User: The binder, a two-helix miniprotein, covers a patch of helices and loops on an EAL domain-containing protein from Enterobacter.

Target: MKIEINGTIYNLTFRLEPIINRCFDVYGYELLTGVYNEYKNNYINPSYFFNTLNLEACLEILNVQIGKVNSLKSKNTTKIVSVNLNEKMLRLVVSHPELISSVYMLRDILRVEISEEIDLGKNLESLTKLRKLVPLWLDDFGCGDITNQKEHMHLFEIVKIDRQFLKNILAFKSGKYLIDEIIWGLHMKKIDVICEGVENITAMETYFKHNFEGYQGWLWESKNI

Starting binder: MSKEEKEKKLEEVEDKLFDIFFTYLEELQEAIKNGSEGNEEELEKLHEEFEEKLEEPLEEAEE

Predicted complex (target, then binder):
């Protein structure tokens, strides 16, 4: 897919990254968007690119992403598909009746990932509205300062724990116990936990010893769509 | 206590437990950020405080 912004044409690509459960079955997929600048012949960080977009461009991309999930649903997939929303996209979804209707109609397979970098308190009204439409996941947990997240954890059915946070924990000899305590605390609120950044078999062997509900990373191949 | 009152009390206890847990998690994150071997002792003290703080709410959860 191509999109033109300020005279520059970007090529958007879409892929599904599998999320694996403890039985080694595919639980679902994360829909990931790649951004290629054809004039500079390079890939761009998607989060940076999407954060610089105006509202019209955000709306266009939202409609494409929702359309991709709708296409997957019409192929009779029963697997969960998660999408990422930035702060602008979050506000657009809850303020546009057509998007509200589309997201709600897809709620049996659609999940929305909210980055830890989004100020949950500032966006509480929008998040509360969105949660009535579709289940929410918290992404990159532990990446930044978690101080202000406690009061908002009830919004999420799943938390994805940041790869670097897990690595930092395991640098301590007591780290394996700390991982178990983190999972226990999240389970107390019925929040399932996904381990991100599983790059290889050794990482999988390490993290599988803990009671994560799901695993995601380069060990499993993404599918272009 | 009625069934409704017991369910509300249990929810309040779970909220207390989660508050204690999340405070512990914040303290862990800060200690891990400092990243020295001296912090193994600090992590142990934080864990002991965490376990101690859990005792009363867990007793309240018993029926």
């Amino acid at each position: 897919m191509k999109i033109e912004i300020n005279g520059t044409i970007y090529n958007l690509t879409f892929r599904l990254e599998p999320i694996i459960n403890r039985c080694f079955d595919v639980y679902g997929y994360e829909l990931l968007t790649g951004v290629y600048n054809e004039y500079k012949n390079n890939y761009i960080n998607p989060s940076y690119f999407f954060n610089t977009l105006n509202l019209e461009a955000c709306l266009e991309i939202l409609n494409v992403q929702i359309g991709k999930v709708n296409s997957l649903k019409s192929k009779n997939t029963t697997k969960i598909v998660s999408v990422n929303l930035n702060e602008k996209m979050l506000r657009l979804v809850v303020s546009h009746p057509e998007l509200i209707s589309s997201v709600y109609m897809l709620r049996d397979i659609l999940r929305v990932e909210i980055s830890e970098e989004i100020d949950l308190g500032k966006n509480l009204e929008s998040l509360t509205k969105l949660r009535k439409l579709v289940p929410l996941w918290l992404d990159d947990f532990g990446c930044g300062d978690i101080t202000n997240q406690k009061e908002h954890m009830h919004l999420f059915e799943i938390v994805k724990i940041d790869r670097q946070f897990l690595k930092n924990i395991l640098a301590f000899k007591s780290g394996k116990y700390l991982i178990d305590e983190i999972i226990w605390g999240l389970h107390m609120k019925k929040i399932d936990v996904i381990c991100e950044g599983v790059e290889n078999i050794t990482a999988m062997e390490t993290y599988f010893k803990h009671n994560f509900e799901g695993y995601q990373g380069w060990l499993w191949e993404s599918k272009n769509i | 206590m009625s069934k409704e009152e017991k369910e509300k009390k249990l929810e309040e206890v779970e909220d207390k437990l989660f508050d204690i847990f999340f405070t512990y998690l914040e303290e862990l994150q800060e200690a891990i950020k400092n990243g020295s071997e001296g912090n193994e002792e600090e992590l142990e003290k934080l864990h002991e405080e965490f376990e101690e703080k859990l005792e009363e709410p867990l007793e309240e959860a018993e029926e």

What is that surface like?

Expert: It is largely hydrophobic, including Phe141, Ile146, Phe165, Ile182 and Trp184, with charges at Lys150, Glu181 and Lys189. Residues numbered above 63 are always the target's; the rest are the binder's. All structures and binding outcomes here are computed predictions, not measurements.

User: What does F18M/I32V/K33W do?

Expert: It is predicted to bind better and becomes the parent sequence. Lys33 has no lasting contact, whereas Trp33 lies against Gln164 and Phe165 and hydrogen-bonds to the Gly142 backbone, plausibly anchoring this end of helix 1. Val32 trades Phe172 for Phe165, and Met18 leaves Lys150 and Met153 for Met188. No substitution can be credited alone.

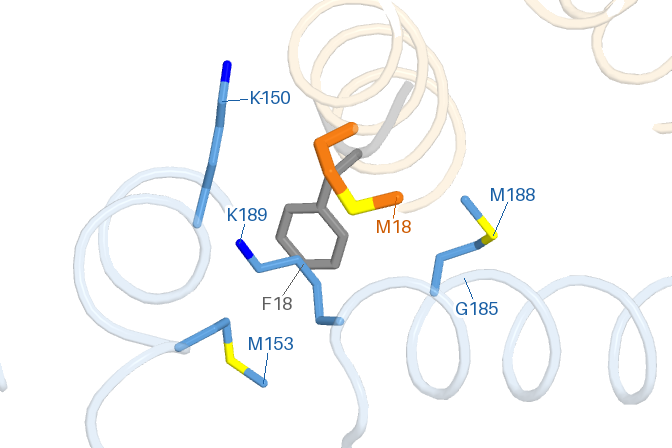
F18M near Met153, Met188 and Lys189, with the old side chain gray, the new orange and target residues blue. Each close-up shows one of several predicted models, with close polar atoms joined by dashes; the discussion ignores those that don't recur across predictions.

User: And M18H/Y24R/V32W/E40V?

Expert: Computed binding drops sharply, with no reliable placement of the binder. Tryptophan may be too large for Val32's spot beside Phe165 and Ile169, and valine cannot reproduce Glu40's side-chain hydrogen bonds around Ser174.

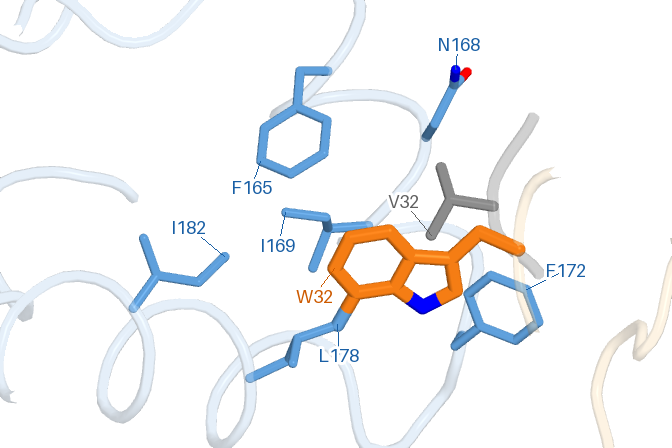
V32W beside Phe165, Asn168 and Ile169.

User: How about E26D/L28E/E40N/E44A?

Expert: This ranks far worse, and its pose is uncertain. Leu28 normally sits among Phe165, Leu178 and Ile182, where burying a charge is probably costly. Glu40's bonds to the target are also at risk.

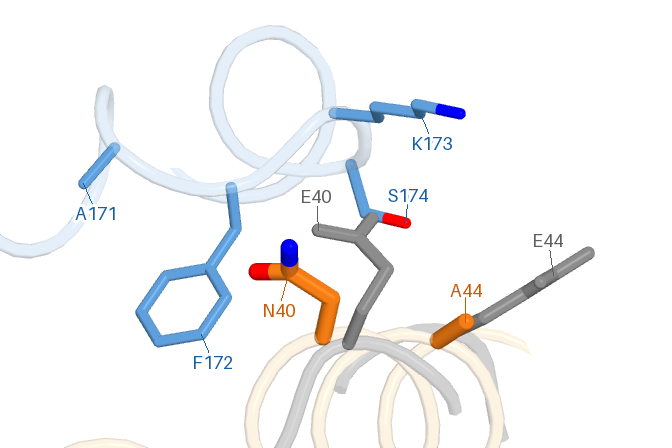
E40N/E44A near Lys173 and Ser174, with the variant overlaid on the parent's pose.

User: What happens with E14D/E44Q/H47Y?

Expert: It is predicted to bind much worse, although Asp14 gains a salt bridge to Lys189 and Gln44 a hydrogen bond to Ser174. Tyr47 loses histidine's hydrogen bond to Glu181, and Tyr24 loses its own, suggesting that this carboxylate needs polar partners.

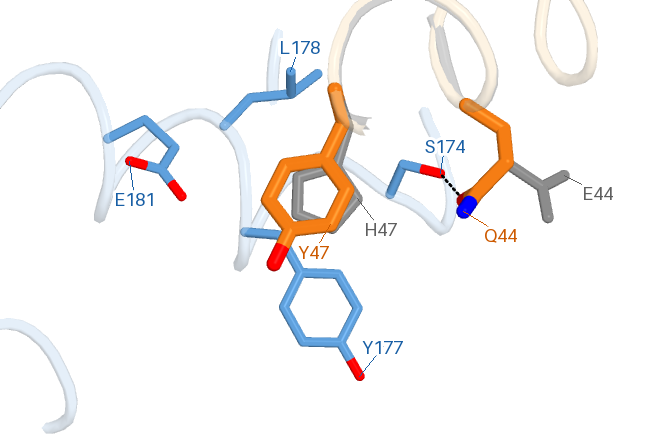
H47Y/E44Q near Ser174, Tyr177 and Glu181.

User: Next, E14Q/F22W/H47R?

Expert: Computed binding goes down. Trp22 adds Phe141 and Ile146 to phenylalanine's contacts, and Arg47 turns a hydrogen bond with Glu181 into a salt bridge. Tyr24 slips off Leu178, but the contacts do not really explain the decline.

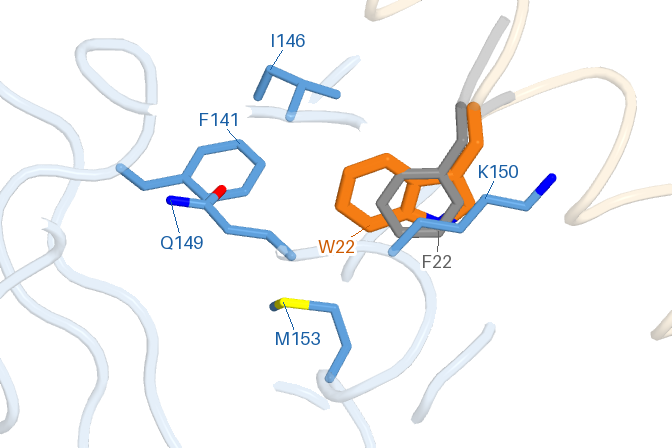
F22W among Phe141, Ile146, Lys150 and Met153.

User: What about F21H/F22V/E26R/W33F?

Expert: The combination is predicted to be very harmful. The binder shifts: His21 leaves Ile182, Val22 loses its hold on Lys150 and Met153, and Phe33 lacks the ring NH that bonds to Gly142. Smaller or more polar side chains seem to leave helix 1 poorly anchored.

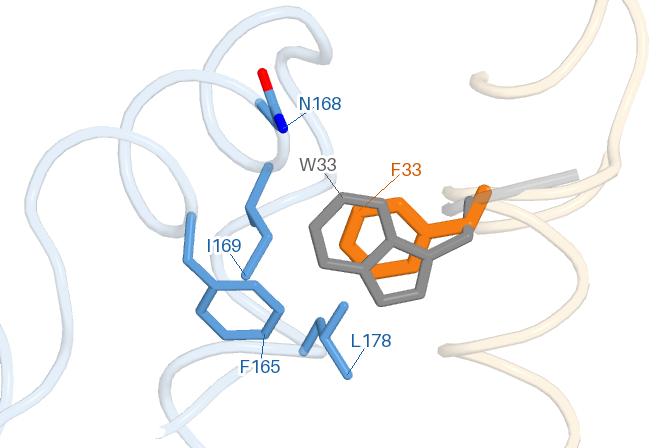
W33F near Phe165 and Asn168, with the old binder overlaid on the new pose.

User: And Q29Y/E40Q/H47R?

Expert: It ranks much worse, with no trustworthy binding arrangement. In the parent sequence, Gln29 hydrogen-bonds to the backbone of Gly142 and Gly144, and tyrosine may not fit that loop. Gln40 also removes a charge beside Lys173.

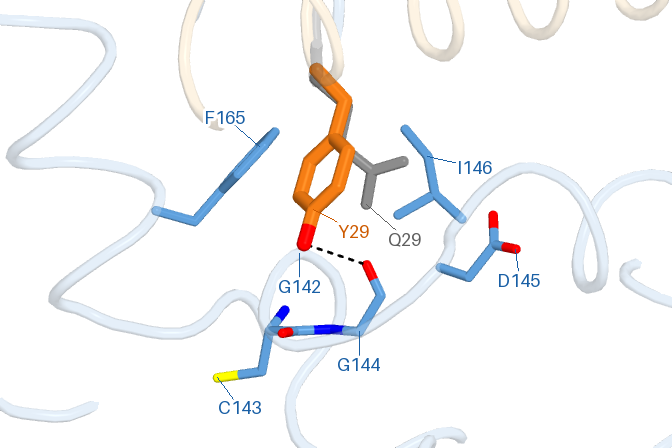
Q29Y beside Gly142, Gly144 and Ile146.

User: How does M18W/F22W/N39A fare?

Expert: Computed binding goes up, making this the parent sequence. Trp18 keeps methionine's contacts, adds Met153 and hydrogen-bonds to the Lys150 backbone. Trp22 extends to Phe141 and Gln149 and bonds to the Ile146 backbone, while Ala39 retains Phe172. Indole rings seem suited to covering nonpolar surface while donating hydrogen bonds, though F22W also appears in the lower-ranking round 5, so its own contribution is unclear.

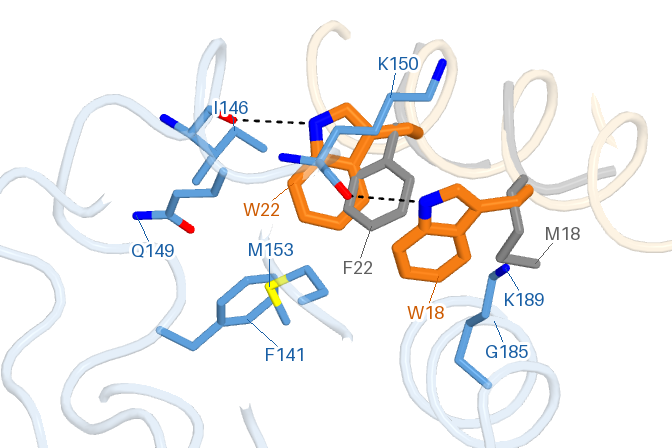
F22W/M18W near Ile146, Lys150, Met153 and Lys189.

User: What does L17I/L25D/E51S do?

Expert: The design is predicted to bind far worse. Ile17 moves from Met188 to Trp184. Leu25 nestles among Phe141, Ile146 and Ile182; Asp25 keeps only Phe141, and Gln29's loop bonds disappear. A charge in this greasy spot probably outweighs any relief from removing Glu51 near Glu181.

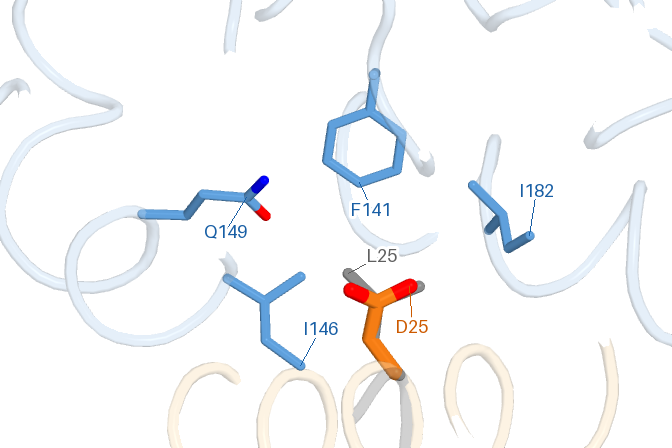
L25D among Phe141, Ile146 and Ile182.

User: And Q29R/E44P/L54E?

Expert: Computed binding falls steeply. Arg29 keeps glutamine's loop bonds and adds Cys143, but Glu54 largely gives up leucine's contact with Trp184, and Leu28 loses Phe165 and Ile169. Pro44 may also distort helix 2.

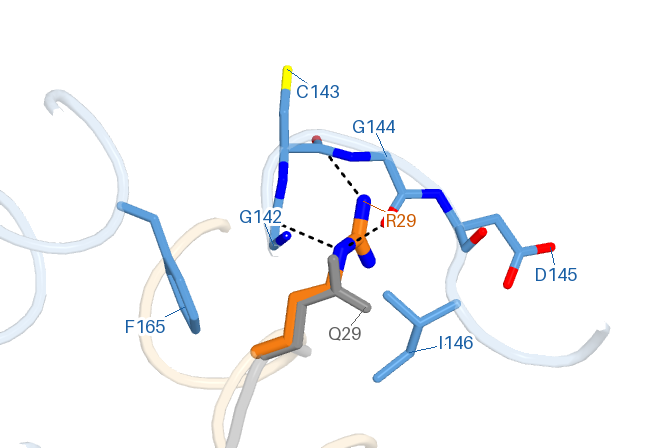
Q29R beside Gly142, Cys143 and Gly144.

User: What about L17F/L25Y/L54R?

Expert: That ranks far worse, and the binder's position is unresolved. The three leucines normally meet nonpolar side chains. Tyr25 could crowd the space by Phe141 and Ile182, and Arg54 may suit Trp184 less well.

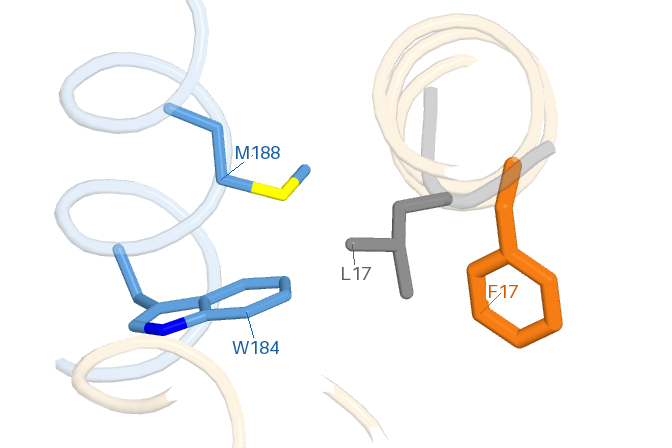
L17F near Trp184 and Met188, with the variant overlaid on the parent's pose.

User: Then Y24R/E26D/V32P/L43F?

Expert: Predicted binding is much worse, despite a salt bridge from Arg24 to Glu181. Pro32 loses valine's contacts with Phe165, Asn168 and Ile169, Phe43 loses Leu178, and Trp18 and Trp22 drop their backbone bonds. Proline plausibly disturbs helix 1.

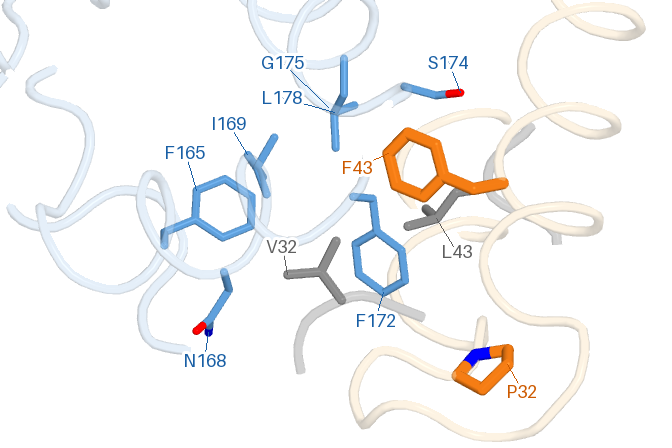
L43F/V32P near Phe165, Phe172 and Leu178.

User: How about D15E/E26V/Q29H/H47R?

Expert: It ranks better and takes over as the parent sequence. The longer Glu15 forms a salt bridge with Lys189, which aspartate only grazes. Val26 keeps Ile146 with a nonpolar side chain, and His29 preserves the loop bonds while resting against Gly142. Arg47 pairs with Glu181, but it also features in two lower-ranking rounds, so the gain belongs to the set.

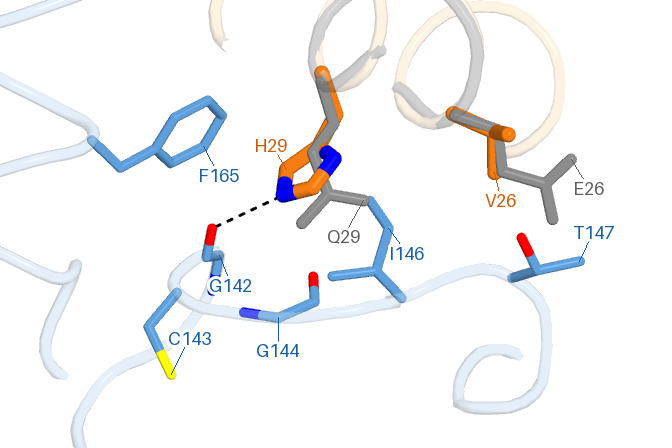
Q29H/E26V near Gly142, Gly144 and Ile146.

User: And L17F/A39M/L54Y?

Expert: These substitutions are predicted to be strongly harmful together. Phe17 spreads from Met188 onto Trp184 and Gly185, while Met39 and Tyr54 keep the old partners. Glu15's salt bridge is lost, and added bulk may strain the fit, but the contacts hardly explain so large a drop.

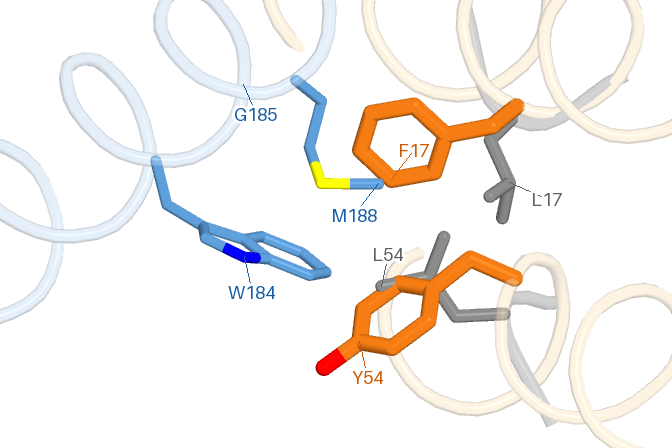
L17F/L54Y around Trp184, Gly185 and Met188.

User: What comes of A31T/V32A/R47E/F50H?

Expert: Computed binding goes down. Glu47 replaces the salt bridge to Glu181 with likely repulsion, and Tyr24's hydrogen bond there vanishes. Ala32 no longer reaches Ile169 or Phe172, and His50 loses Trp184.

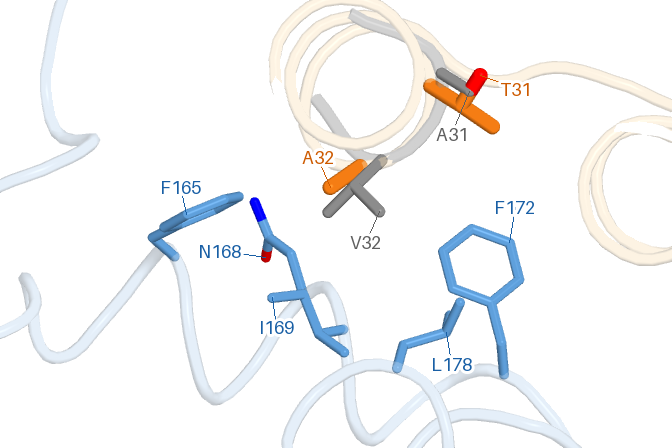
V32A/A31T near Phe165, Ile169 and Phe172.

User: What about D19A/F21L/L25F/E40D?

Expert: It is predicted to bind far worse. Ala19 forfeits the Lys150 salt bridge, Leu21 leaves Ile182, and Phe25 loses Phe141 and Ile146. The shorter Asp40 no longer bonds to Ser174. Shape and reach appear to matter even within a chemical class.

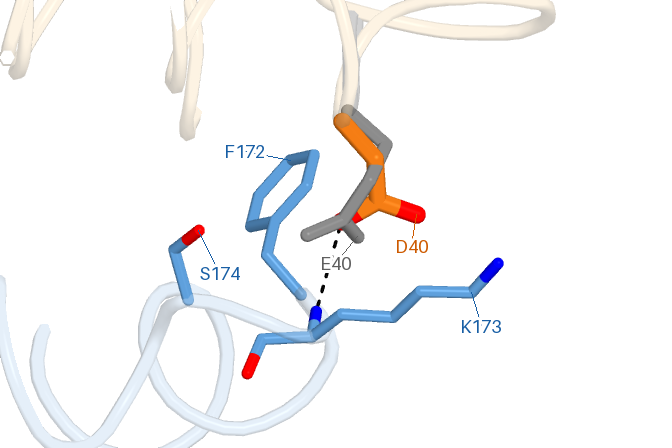
E40D beside Phe172, Lys173 and Ser174.

User: And F21H/Y24R/R47N?

Expert: This ranks much worse. Arg24 gains a salt bridge to Glu181, but Asn47 loses arginine's, along with Tyr177 and Leu178. His21 again leaves Ile182, suggesting that this spot prefers phenylalanine's nonpolar ring.

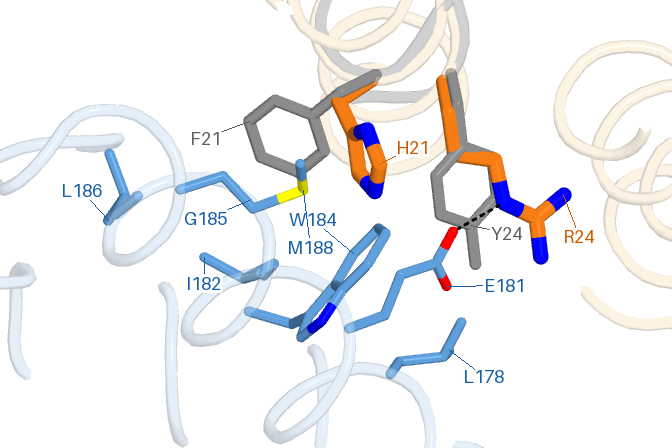
F21H/Y24R near Glu181, Ile182 and Trp184.

User: Which design is best overall?

Expert: The round 13 design, which also carries the substitutions from rounds 1 and 8. It ranks far better than the start, with a confidently predicted interface.

Final binder: MSKEEKEKKLEEVEEKLWDIFWTYLVELHEAVWNGSEGAEEELEKLREEFEEKLEEPLEEAEE

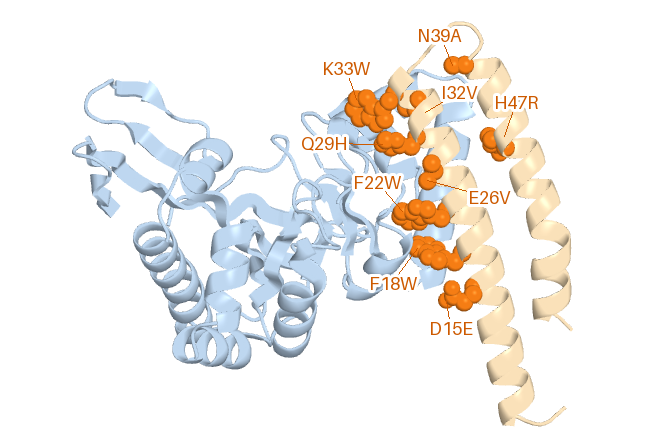
The final complex, with the target pale blue, the binder pale orange and side chains changed from the start as orange spheres.

User: So what does this target want from a binder?

Expert: The predictions favor a hydrophobic face on helix 1: Phe21, Leu25 and Leu28 around the target's Ile182, and a compact Val32 by Phe165 and Ile169. They favor tryptophans at 18 and 22 over Lys150 and Met153, and Trp33 and His29 bonding to the backbone of the Gly142 loop. On helix 2, Phe50 and Leu54 cover Trp184, and Glu40 reaches Lys173 and Ser174. Complementary polar groups complete the interface: Glu15 for Lys189, Asp19 for Lys150, and Tyr24 and Arg47 for Glu181.

Because substitutions come in groups, individual preferences remain inferences. The predictions argue against charges at 25, 28 or 54, prolines within the helices, extra bulk at 17, 25 or 32, an acid at 47, and trading close nonpolar contact for an additional salt bridge.